Researcher: The binder covers a patch of strands and neighbouring loops, rich in arginine and dotted with hydrophobic side chains, on a DUF1573 domain-containing protein from unclassified Chloroflexota.

The target, possibly one domain of that protein, is MMPSTEGPRLGVESLAVDRWRITNEGAAAVRLLETRFPHGRFRGESLQHDREIAPGESITLSLRVKTSGGPGEIVDNAFLILRLDSWRVLARLRIRFDAGRAAHPEVVVVTSQRAGFSGVEE

The starting 63-residue minibinder is SDREFFQRQVARVDPKGVLTEEDKKQALILFFDLLKDYKGPPSEKQKANLAEMVIRLVQASRQ

The two are predicted to dock like this:
């Protein structure tokens, strides 16, 4: 499976449930406009940004989430969505709730696509 | 409605039914969330492509 050579390449890392590192792994600067977590069990409101991330640069974001899960529960298919101008980046998350019900997100895969008029169909 | 449209896409893209009911619920939530990024009303083709992308993304978690 060949990755797109045209779209943004972002690394996404959870440092804590509410602290996220985004790395521009591509060759062109990108501008981060919005973050959100749509999943009902790991939900973060739309937050507007205006951050340019240079090639190779990492930024750290504080992103508030409301979590809902019992001890030991696993929530699949939660997402962090990063909207750039004409692209959006989806970080698929697996959330593990520990015995104290603290949420521990794991980034499973990061994909990008054209926003708005989807790049899935050219 | 967009919900009924999405349900038809699930039937088409997930004919073996590997998605659980919870998977379908969360996929629908993601689909509606991503629709908010369209500037103006998306065409039926654009909606179908978005729905398929979402369904396949969720399918990947089920191997």
């Amino acid at each position: 499976m060949m990755p797109s050579t045209e779209g943004p390449r972002l690394g996404v890392e959870s440092l804590a449930v509410d602290r996220w590192r985004i790395t521009n792994e591509g060759a062109a600067a990108v501008r981060l406009l919005e973050t959100r977590f749509p999943h009902g069990r790991f939900r973060g409101e739309s937050l507007q940004h205006d951050r340019e991330i240079a090639p190779g640069e990492s930024i750290t974001l504080s992103l508030r989430v409301k979590t809902s899960g019992g001890p030991g529960e696993i929530v699949d298919n939660a997402f962090l969505i990063l909207r750039l101008d004409s692209w959006r980046v989806l970080a698929r998350l697996r959330i593990r709730f520990d015995a104290g019900r603290a949420a521990h997100p794991e980034v499973v895969v990061v994909t990008s696509q054209r926003a708005g008029f989807s790049g899935v169909e050219e | 409605s967009d919900r009924e449209f999405f349900q038809r896409q699930v039937a088409r893209v997930d004919p073996k039914g590997v998605l659980t009911e919870e998977d379908k619920k969360q996929a629908l939530i993601l689909f509606f969330d991503l629709l908010k990024d369209y500037k103006g009303p998306p065409s039926e083709k654009q909606k179908a492509n978005l729905a398929e992308m979402v369904i396949r993304l969720v399918q990947a978690s089920r191997q």

How do they meet?

Modeller: The binder's second and third helices and the loop between them form the interface. All structures and binding effects here are computed, not measured. Each design edits the binder and is compared with the parent sequence, meaning the best so far.

Researcher: What do Asp33Glu and Asp37Val do in helix 2?

Modeller: They are predicted to weaken binding greatly. In the parent, both aspartates form salt bridges to target Arg36, and Asp37 also reaches target Arg88. Lengthening one acid and removing the other probably spoils that pairing, though no reliable pose emerges to show it.

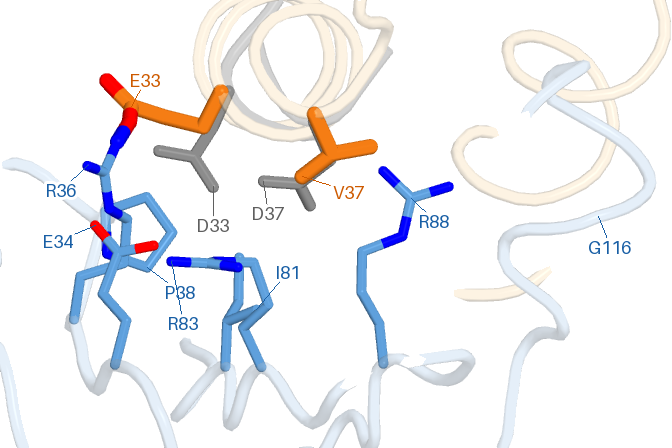
Asp33Glu and Asp37Val with target Arg36 and Arg88, old side chains in gray, new in orange and target residues in blue. Dashes in these pictures mark polar contacts in a single prediction; the text follows the consensus of the predictions, so the two can differ.

Researcher: And Leu34Asn, Tyr38Gln and Ala60Gly?

Modeller: That design is predicted to be harmful. Asn34 hydrogen-bonds to target Arg88 and Gln113 but loses leucine's packing on Arg88. In the loop, Gln38 keeps target Phe117 and loses Gly116, while position 60 stays marginal. New polar contacts apparently cannot replace the packing.

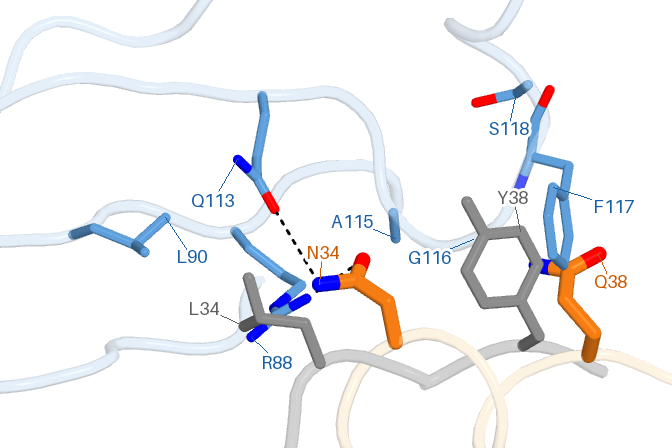
Leu34Asn and Tyr38Gln with target Arg88, Gln113, Gly116 and Phe117.

Researcher: What about Tyr38Phe, with Gln46Glu and Lys47Leu in helix 3?

Modeller: These are predicted to strengthen binding, and all enter the parent sequence. Phe38 lies against target Gly116 and Phe117 as tyrosine did, so the hydroxyl seems dispensable. Positions 46 and 47 make little or no contact. Binder Ser61 gains packing on target Asp76, but no single edit can be credited.

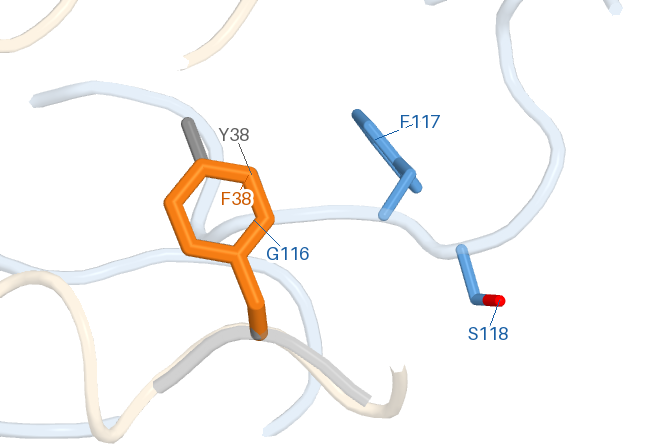
Tyr38Phe with target Gly116 and Phe117.

Researcher: How do Met53Thr and Arg62Leu fare in helix 3?

Modeller: The pair is predicted to weaken binding. The shorter threonine only grazes target Gln113, where methionine packed, and leucine cannot keep the salt bridge to target Asp76. Either loss could matter.

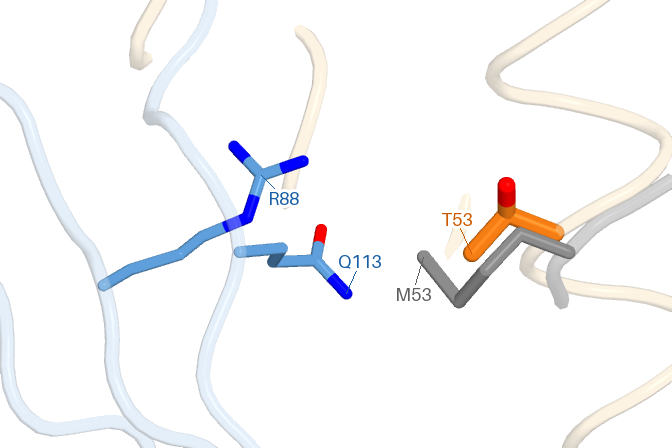
Met53Thr with target Arg88 and Gln113.

Researcher: Take Leu34Arg with Leu50Phe.

Modeller: They are predicted to be very harmful, leaving the binder's placement uncertain. Both leucines sit near target Arg88, with Leu34 packed against it. Adding a positive charge and a bulky ring there may cause repulsion and crowding.

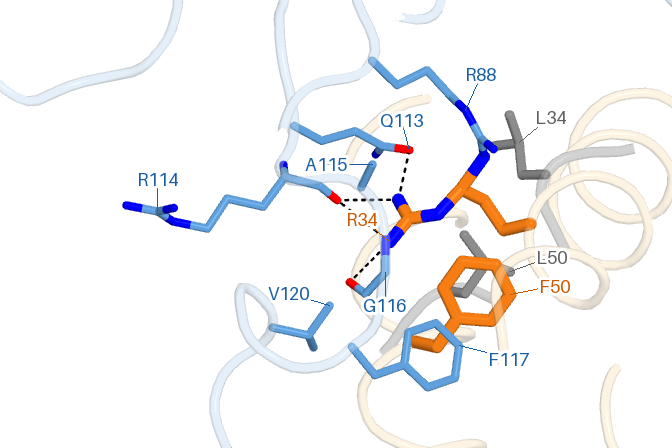
Leu34Arg and Leu50Phe with target Arg88, Gln113 and Phe117.

Researcher: What of Asp23Glu and Asp37Asn in helix 2?

Modeller: This design is predicted to weaken binding sharply and has no dependable pose. Asp23 only brushes target Asn77, whereas Asp37 now pairs with target Arg36, Arg83 and Arg88. Asparagine keeps the size without the charge, making it the likelier cause.

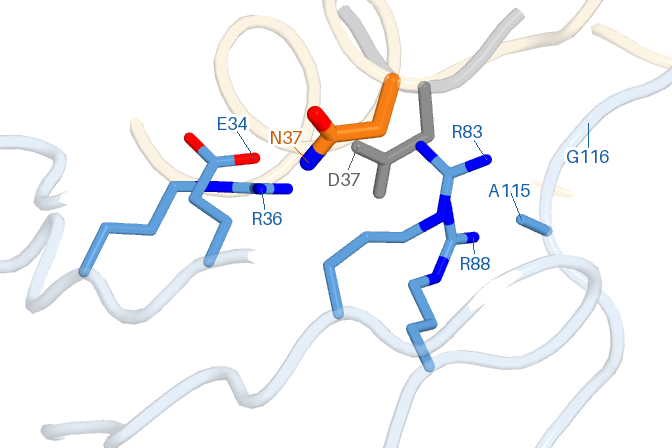
Asp37Asn, overlaid on the parent's pose, with target Arg36, Arg83 and Arg88.

Researcher: Suppose Asp33Glu comes with Asp37Ile and Leu50Tyr.

Modeller: Together they are predicted to be severely harmful, and the binder finds no convincing position. Isoleucine puts a hydrocarbon where Asp37 met the target's arginines. The longer acid at 33 and the ring near target Arg88 may contribute too.

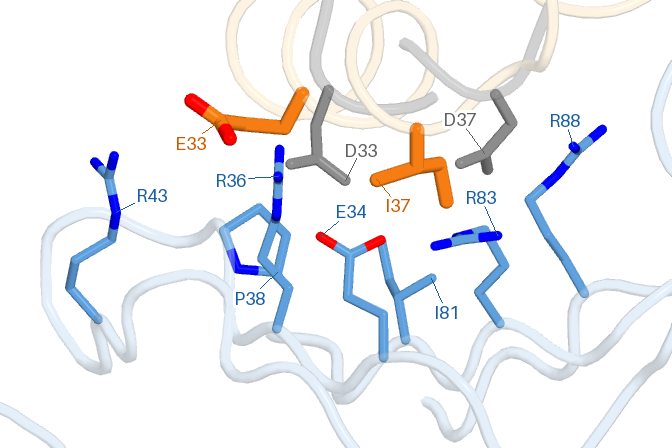
Asp37Ile and Asp33Glu with target Arg36, Arg83 and Arg88.

Researcher: And Ile29Val in helix 2, with Glu46Arg and Val58Glu?

Modeller: These are predicted to weaken binding substantially. Val29 still rests on target Pro38, Arg46 gains a salt bridge to target Glu121, and Glu58 hydrogen-bonds to target Asn77. However, binder Leu34 loses its backbone hydrogen bond to target Arg88, and binder Asp37 loses target Arg83. Gains at the edges seem not to offset those losses.

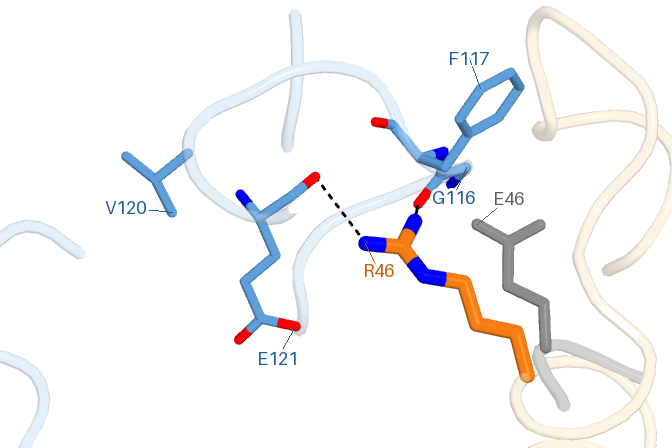
Glu46Arg with target Phe117 and Glu121.

Researcher: What happens with Met53Ala and Leu57Lys?

Modeller: The combination is predicted to be very harmful, with no trustworthy pose. Alanine is probably too short for methionine's contact with target Gln113. Leu57 packs on target Phe79 and has a backbone hydrogen bond with target Arg92, an unpromising setting for a positive charge.

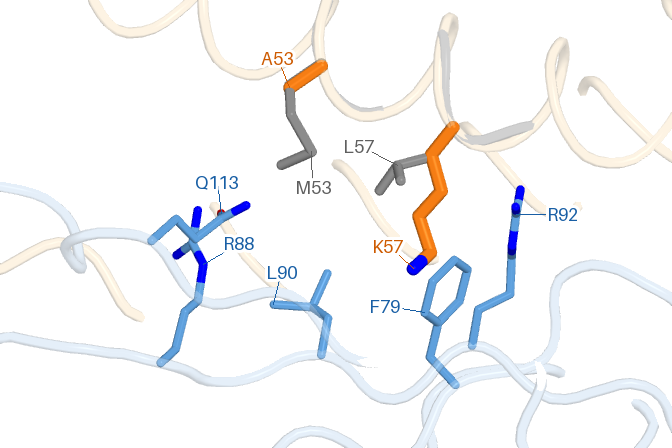
Leu57Lys and Met53Ala, overlaid on the parent's pose, with target Phe79, Arg92 and Gln113.

Researcher: How about Phe38Tyr with Glu46Ile?

Modeller: That is predicted to weaken binding. Tyrosine keeps the ring's contacts, and Ile46 adds packing on target Phe117 and Glu121. Elsewhere, binder Asp37 loses target Arg83 and binder Gln26 loses its hydrogen bond to the target's Gly40 backbone. The local contacts do not explain the decline.

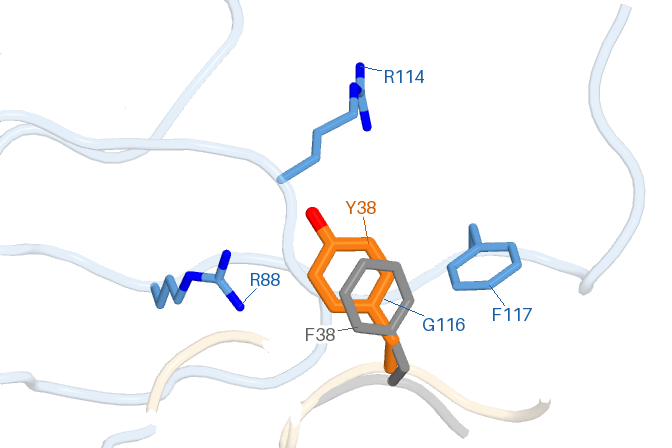
Phe38Tyr with target Gly116 and Phe117.

Researcher: What do Lys39Pro in the loop and Ala48Val in helix 3 do?

Modeller: They are predicted to be helpful, and both join the parent sequence. Neither new residue makes a lasting target contact. Binder Phe38 trades target Phe117 for Ser118, and binder Asn49 gains target Ser118 and Val120. Proline may stiffen the loop, but its effect cannot be separated from valine's.

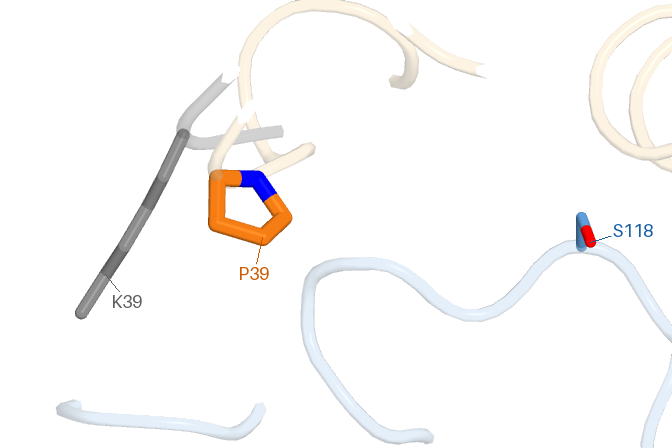
Lys39Pro with target Ser118.

Researcher: Consider Leu34Asn with Phe38Ala.

Modeller: This pair is predicted to weaken binding markedly. Asn34 hydrogen-bonds to target Arg88 without packing on it, and Ala38 touches target Phe117 instead of Gly116 and Ser118. The binder shifts, losing its hydrogen bonds to target His39 and Gly40. The larger hydrophobic side chains may hold it in register.

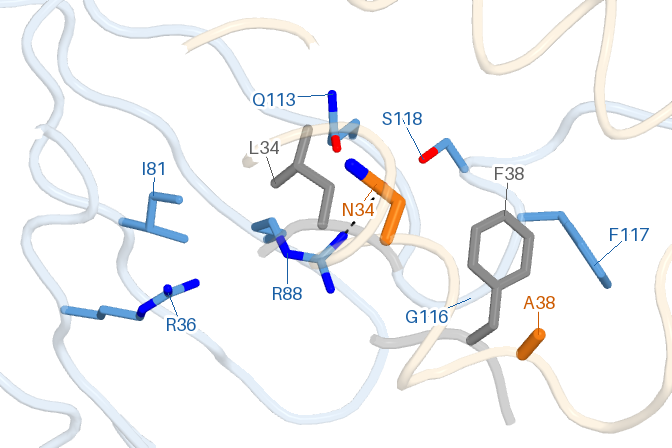
Leu34Asn and Phe38Ala with target Arg88, Gly116, Phe117 and Ser118.

Researcher: And Leu34Val with Asp37Gln?

Modeller: These are predicted to be highly harmful, and the pose is unresolved. Valine has less reach toward target Arg88 than leucine, and neutral glutamine cannot reproduce aspartate's salt bridges, so both edits plausibly loosen the same site.

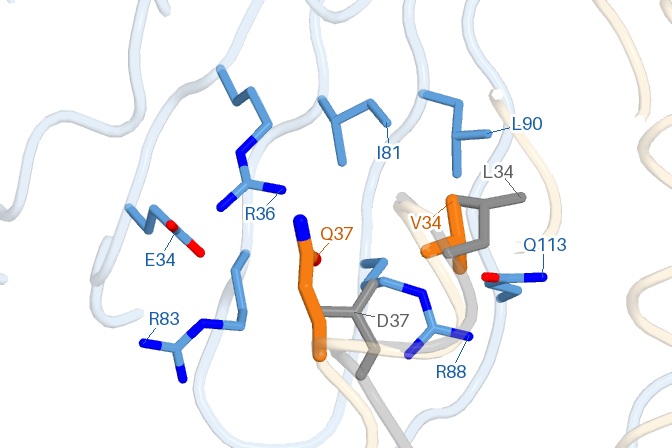
Asp37Gln and Leu34Val with target Arg36, Arg83 and Arg88.

Researcher: What about Leu57Arg, Val58Phe and Arg62Lys along helix 3?

Modeller: They are predicted to weaken binding greatly. Arg57 loses leucine's contacts with target Phe79 and Arg92. Phe58 still packs on target Asn77 but without valine's backbone hydrogen bond, and Lys62 lets go of target Asp76. The binder moves, perhaps because its hydrophobic hold at 57 is gone.

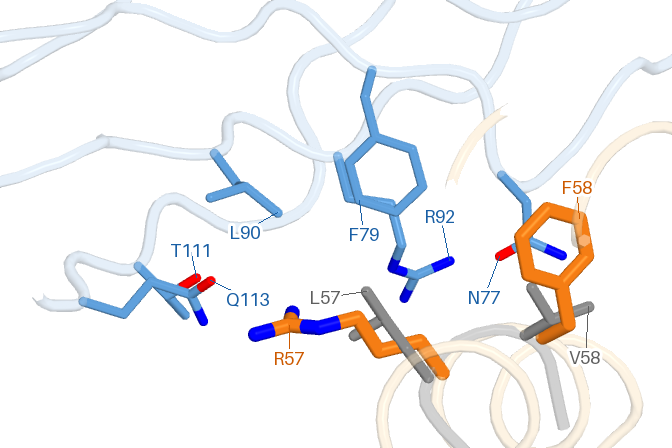
Leu57Arg and Val58Phe with target Asn77, Phe79 and Arg92.

Researcher: How do Phe31Trp in helix 2, Pro39Lys and Met53Lys fare?

Modeller: That design is predicted to be harmful. Position 31 stays off the interface, and Lys39 merely skims target Phe117. Lys53 abandons methionine's packing on target Gln113 and Phe117, suggesting a preference for hydrophobic bulk, though removing the proline may matter too.

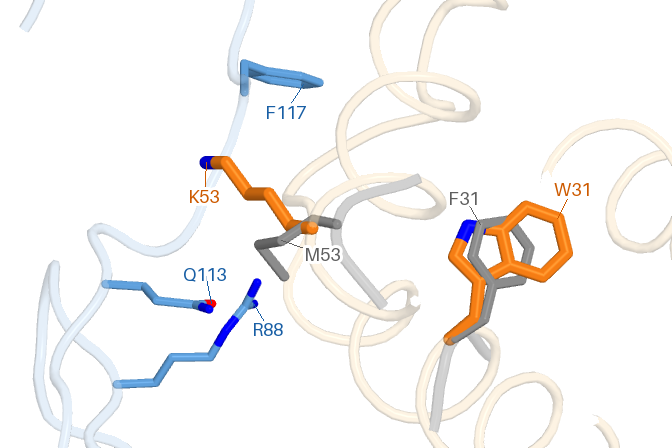
Met53Lys and Phe31Trp with target Gln113 and Phe117.

Researcher: And Ile29Val with Phe38Lys?

Modeller: The two are predicted to weaken binding severely. Val29 retains target Pro38, but Lys38 exchanges target Gly116 and Ser118 for Phe117. Hydrogen bonds to target His39 and Arg88 disappear, as does the salt bridge to target Arg83. A flexible, charged chain seems a poor substitute for the ring.

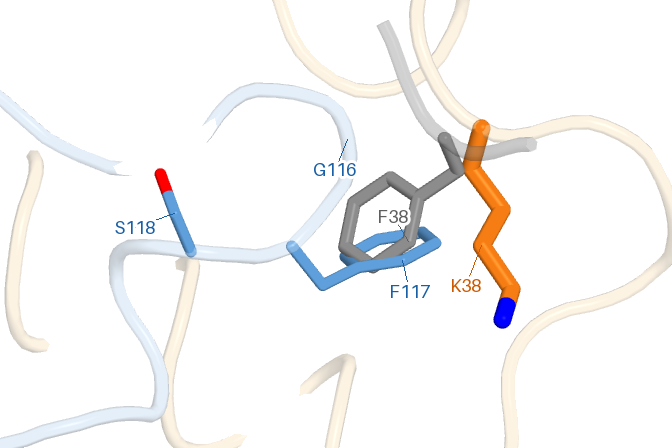
Phe38Lys with target Gly116, Phe117 and Ser118.

Researcher: What do Glu22Leu and Asp37Glu do in helix 2?

Modeller: They are predicted to be very harmful, yielding no credible pose. Glu22 only just reaches target His39 and Arg41. Glu37 preserves the charge but adds a methylene, so the target's arginine cluster may demand aspartate's length too, although the edit at 22 cannot be excluded.

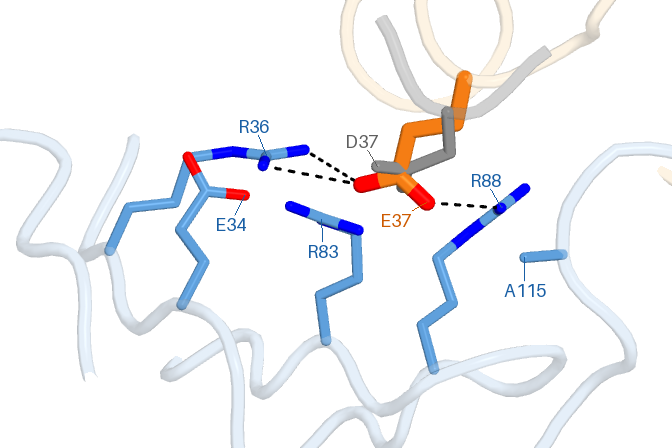
Asp37Glu with target Arg36, Arg83 and Arg88.

Researcher: Take Leu30Trp in helix 2 with Val58Ile.

Modeller: These are predicted to weaken binding drastically, with no settled pose. Leu30 lies against target Phe79 and Val58 against target Asn77. Both replacements are larger, and tryptophan especially may not fit.

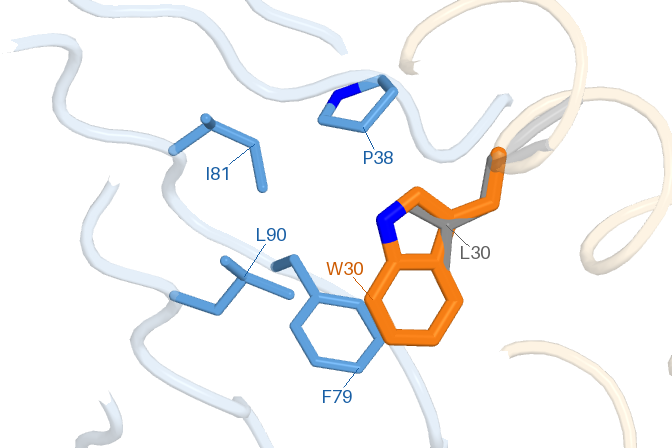
Leu30Trp, overlaid on the parent's pose, with target Pro38 and Phe79.

Researcher: What of Gln26Asn in helix 2 with Met53Phe?

Modeller: The pair is predicted to strengthen binding, and both edits are kept. Asn26 preserves the hydrogen bonds to target His39 and the Gly40 backbone. Phe53 loses target Gln113 but stays on Phe117, while binder Leu30 gains target Pro38. A less flexible amide and aromatic packing could each help, even though binder Arg62 loses its salt bridge to target Asp76.

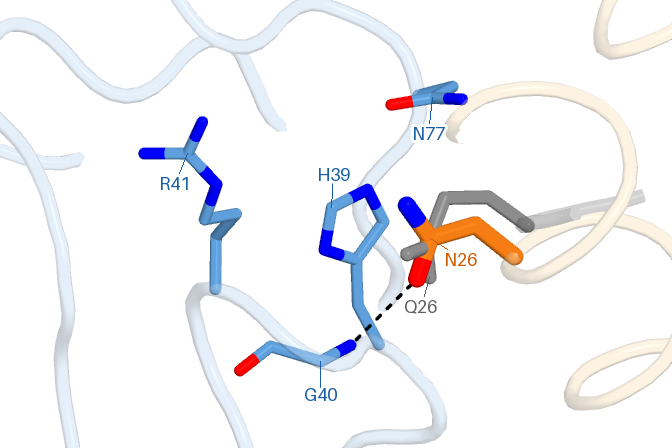
Gln26Asn with target His39 and Gly40.

Researcher: Which design is best overall?

Modeller: That last one, which is predicted to bind far more strongly than the start and has a confidently modelled interface. It carries Gln26Asn, Tyr38Phe, Lys39Pro, Gln46Glu, Lys47Leu, Ala48Val and Met53Phe.

Its sequence is SDREFFQRQVARVDPKGVLTEEDKKNALILFFDLLKDFPGPPSEKELVNLAEFVIRLVQASRQ

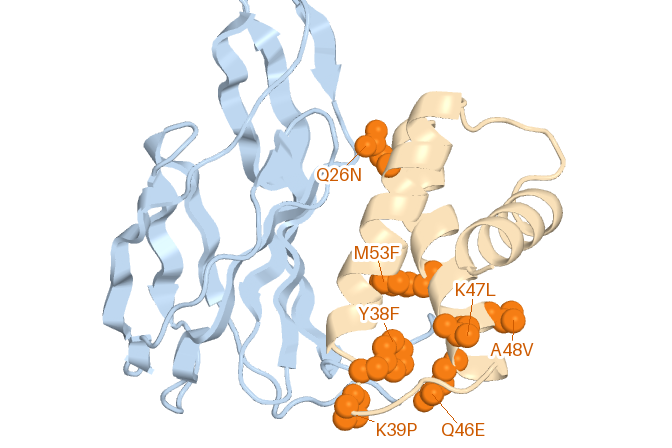
The final complex, with the target pale blue, the binder pale orange and side chains that differ from the start as orange spheres.

Researcher: What does this target want from a binder?

Modeller: The predictions favor short acids facing its arginines: binder Asp33 beside target Arg36, and especially Asp37 among target Arg36, Arg83 and Arg88, despite the nearby target Glu34. They favor hydrophobic packing around these, with binder Ile29 and Leu30 on target Pro38, Leu30 and Leu57 on target Phe79, and Leu34 on target Arg88. Aromatic rings at binder positions 38 and 53 suit the target's loop from Gly116 to Ser118, and an amide at 26 suits target His39 and Gly40.

Since the edits come in groups, individual preferences remain inferences. Still, the predictions argue against replacing Asp37 or Leu34, putting positive charges at 38, 53 or 57, shrinking 38 or 53, or adding bulky rings at 30 or 50.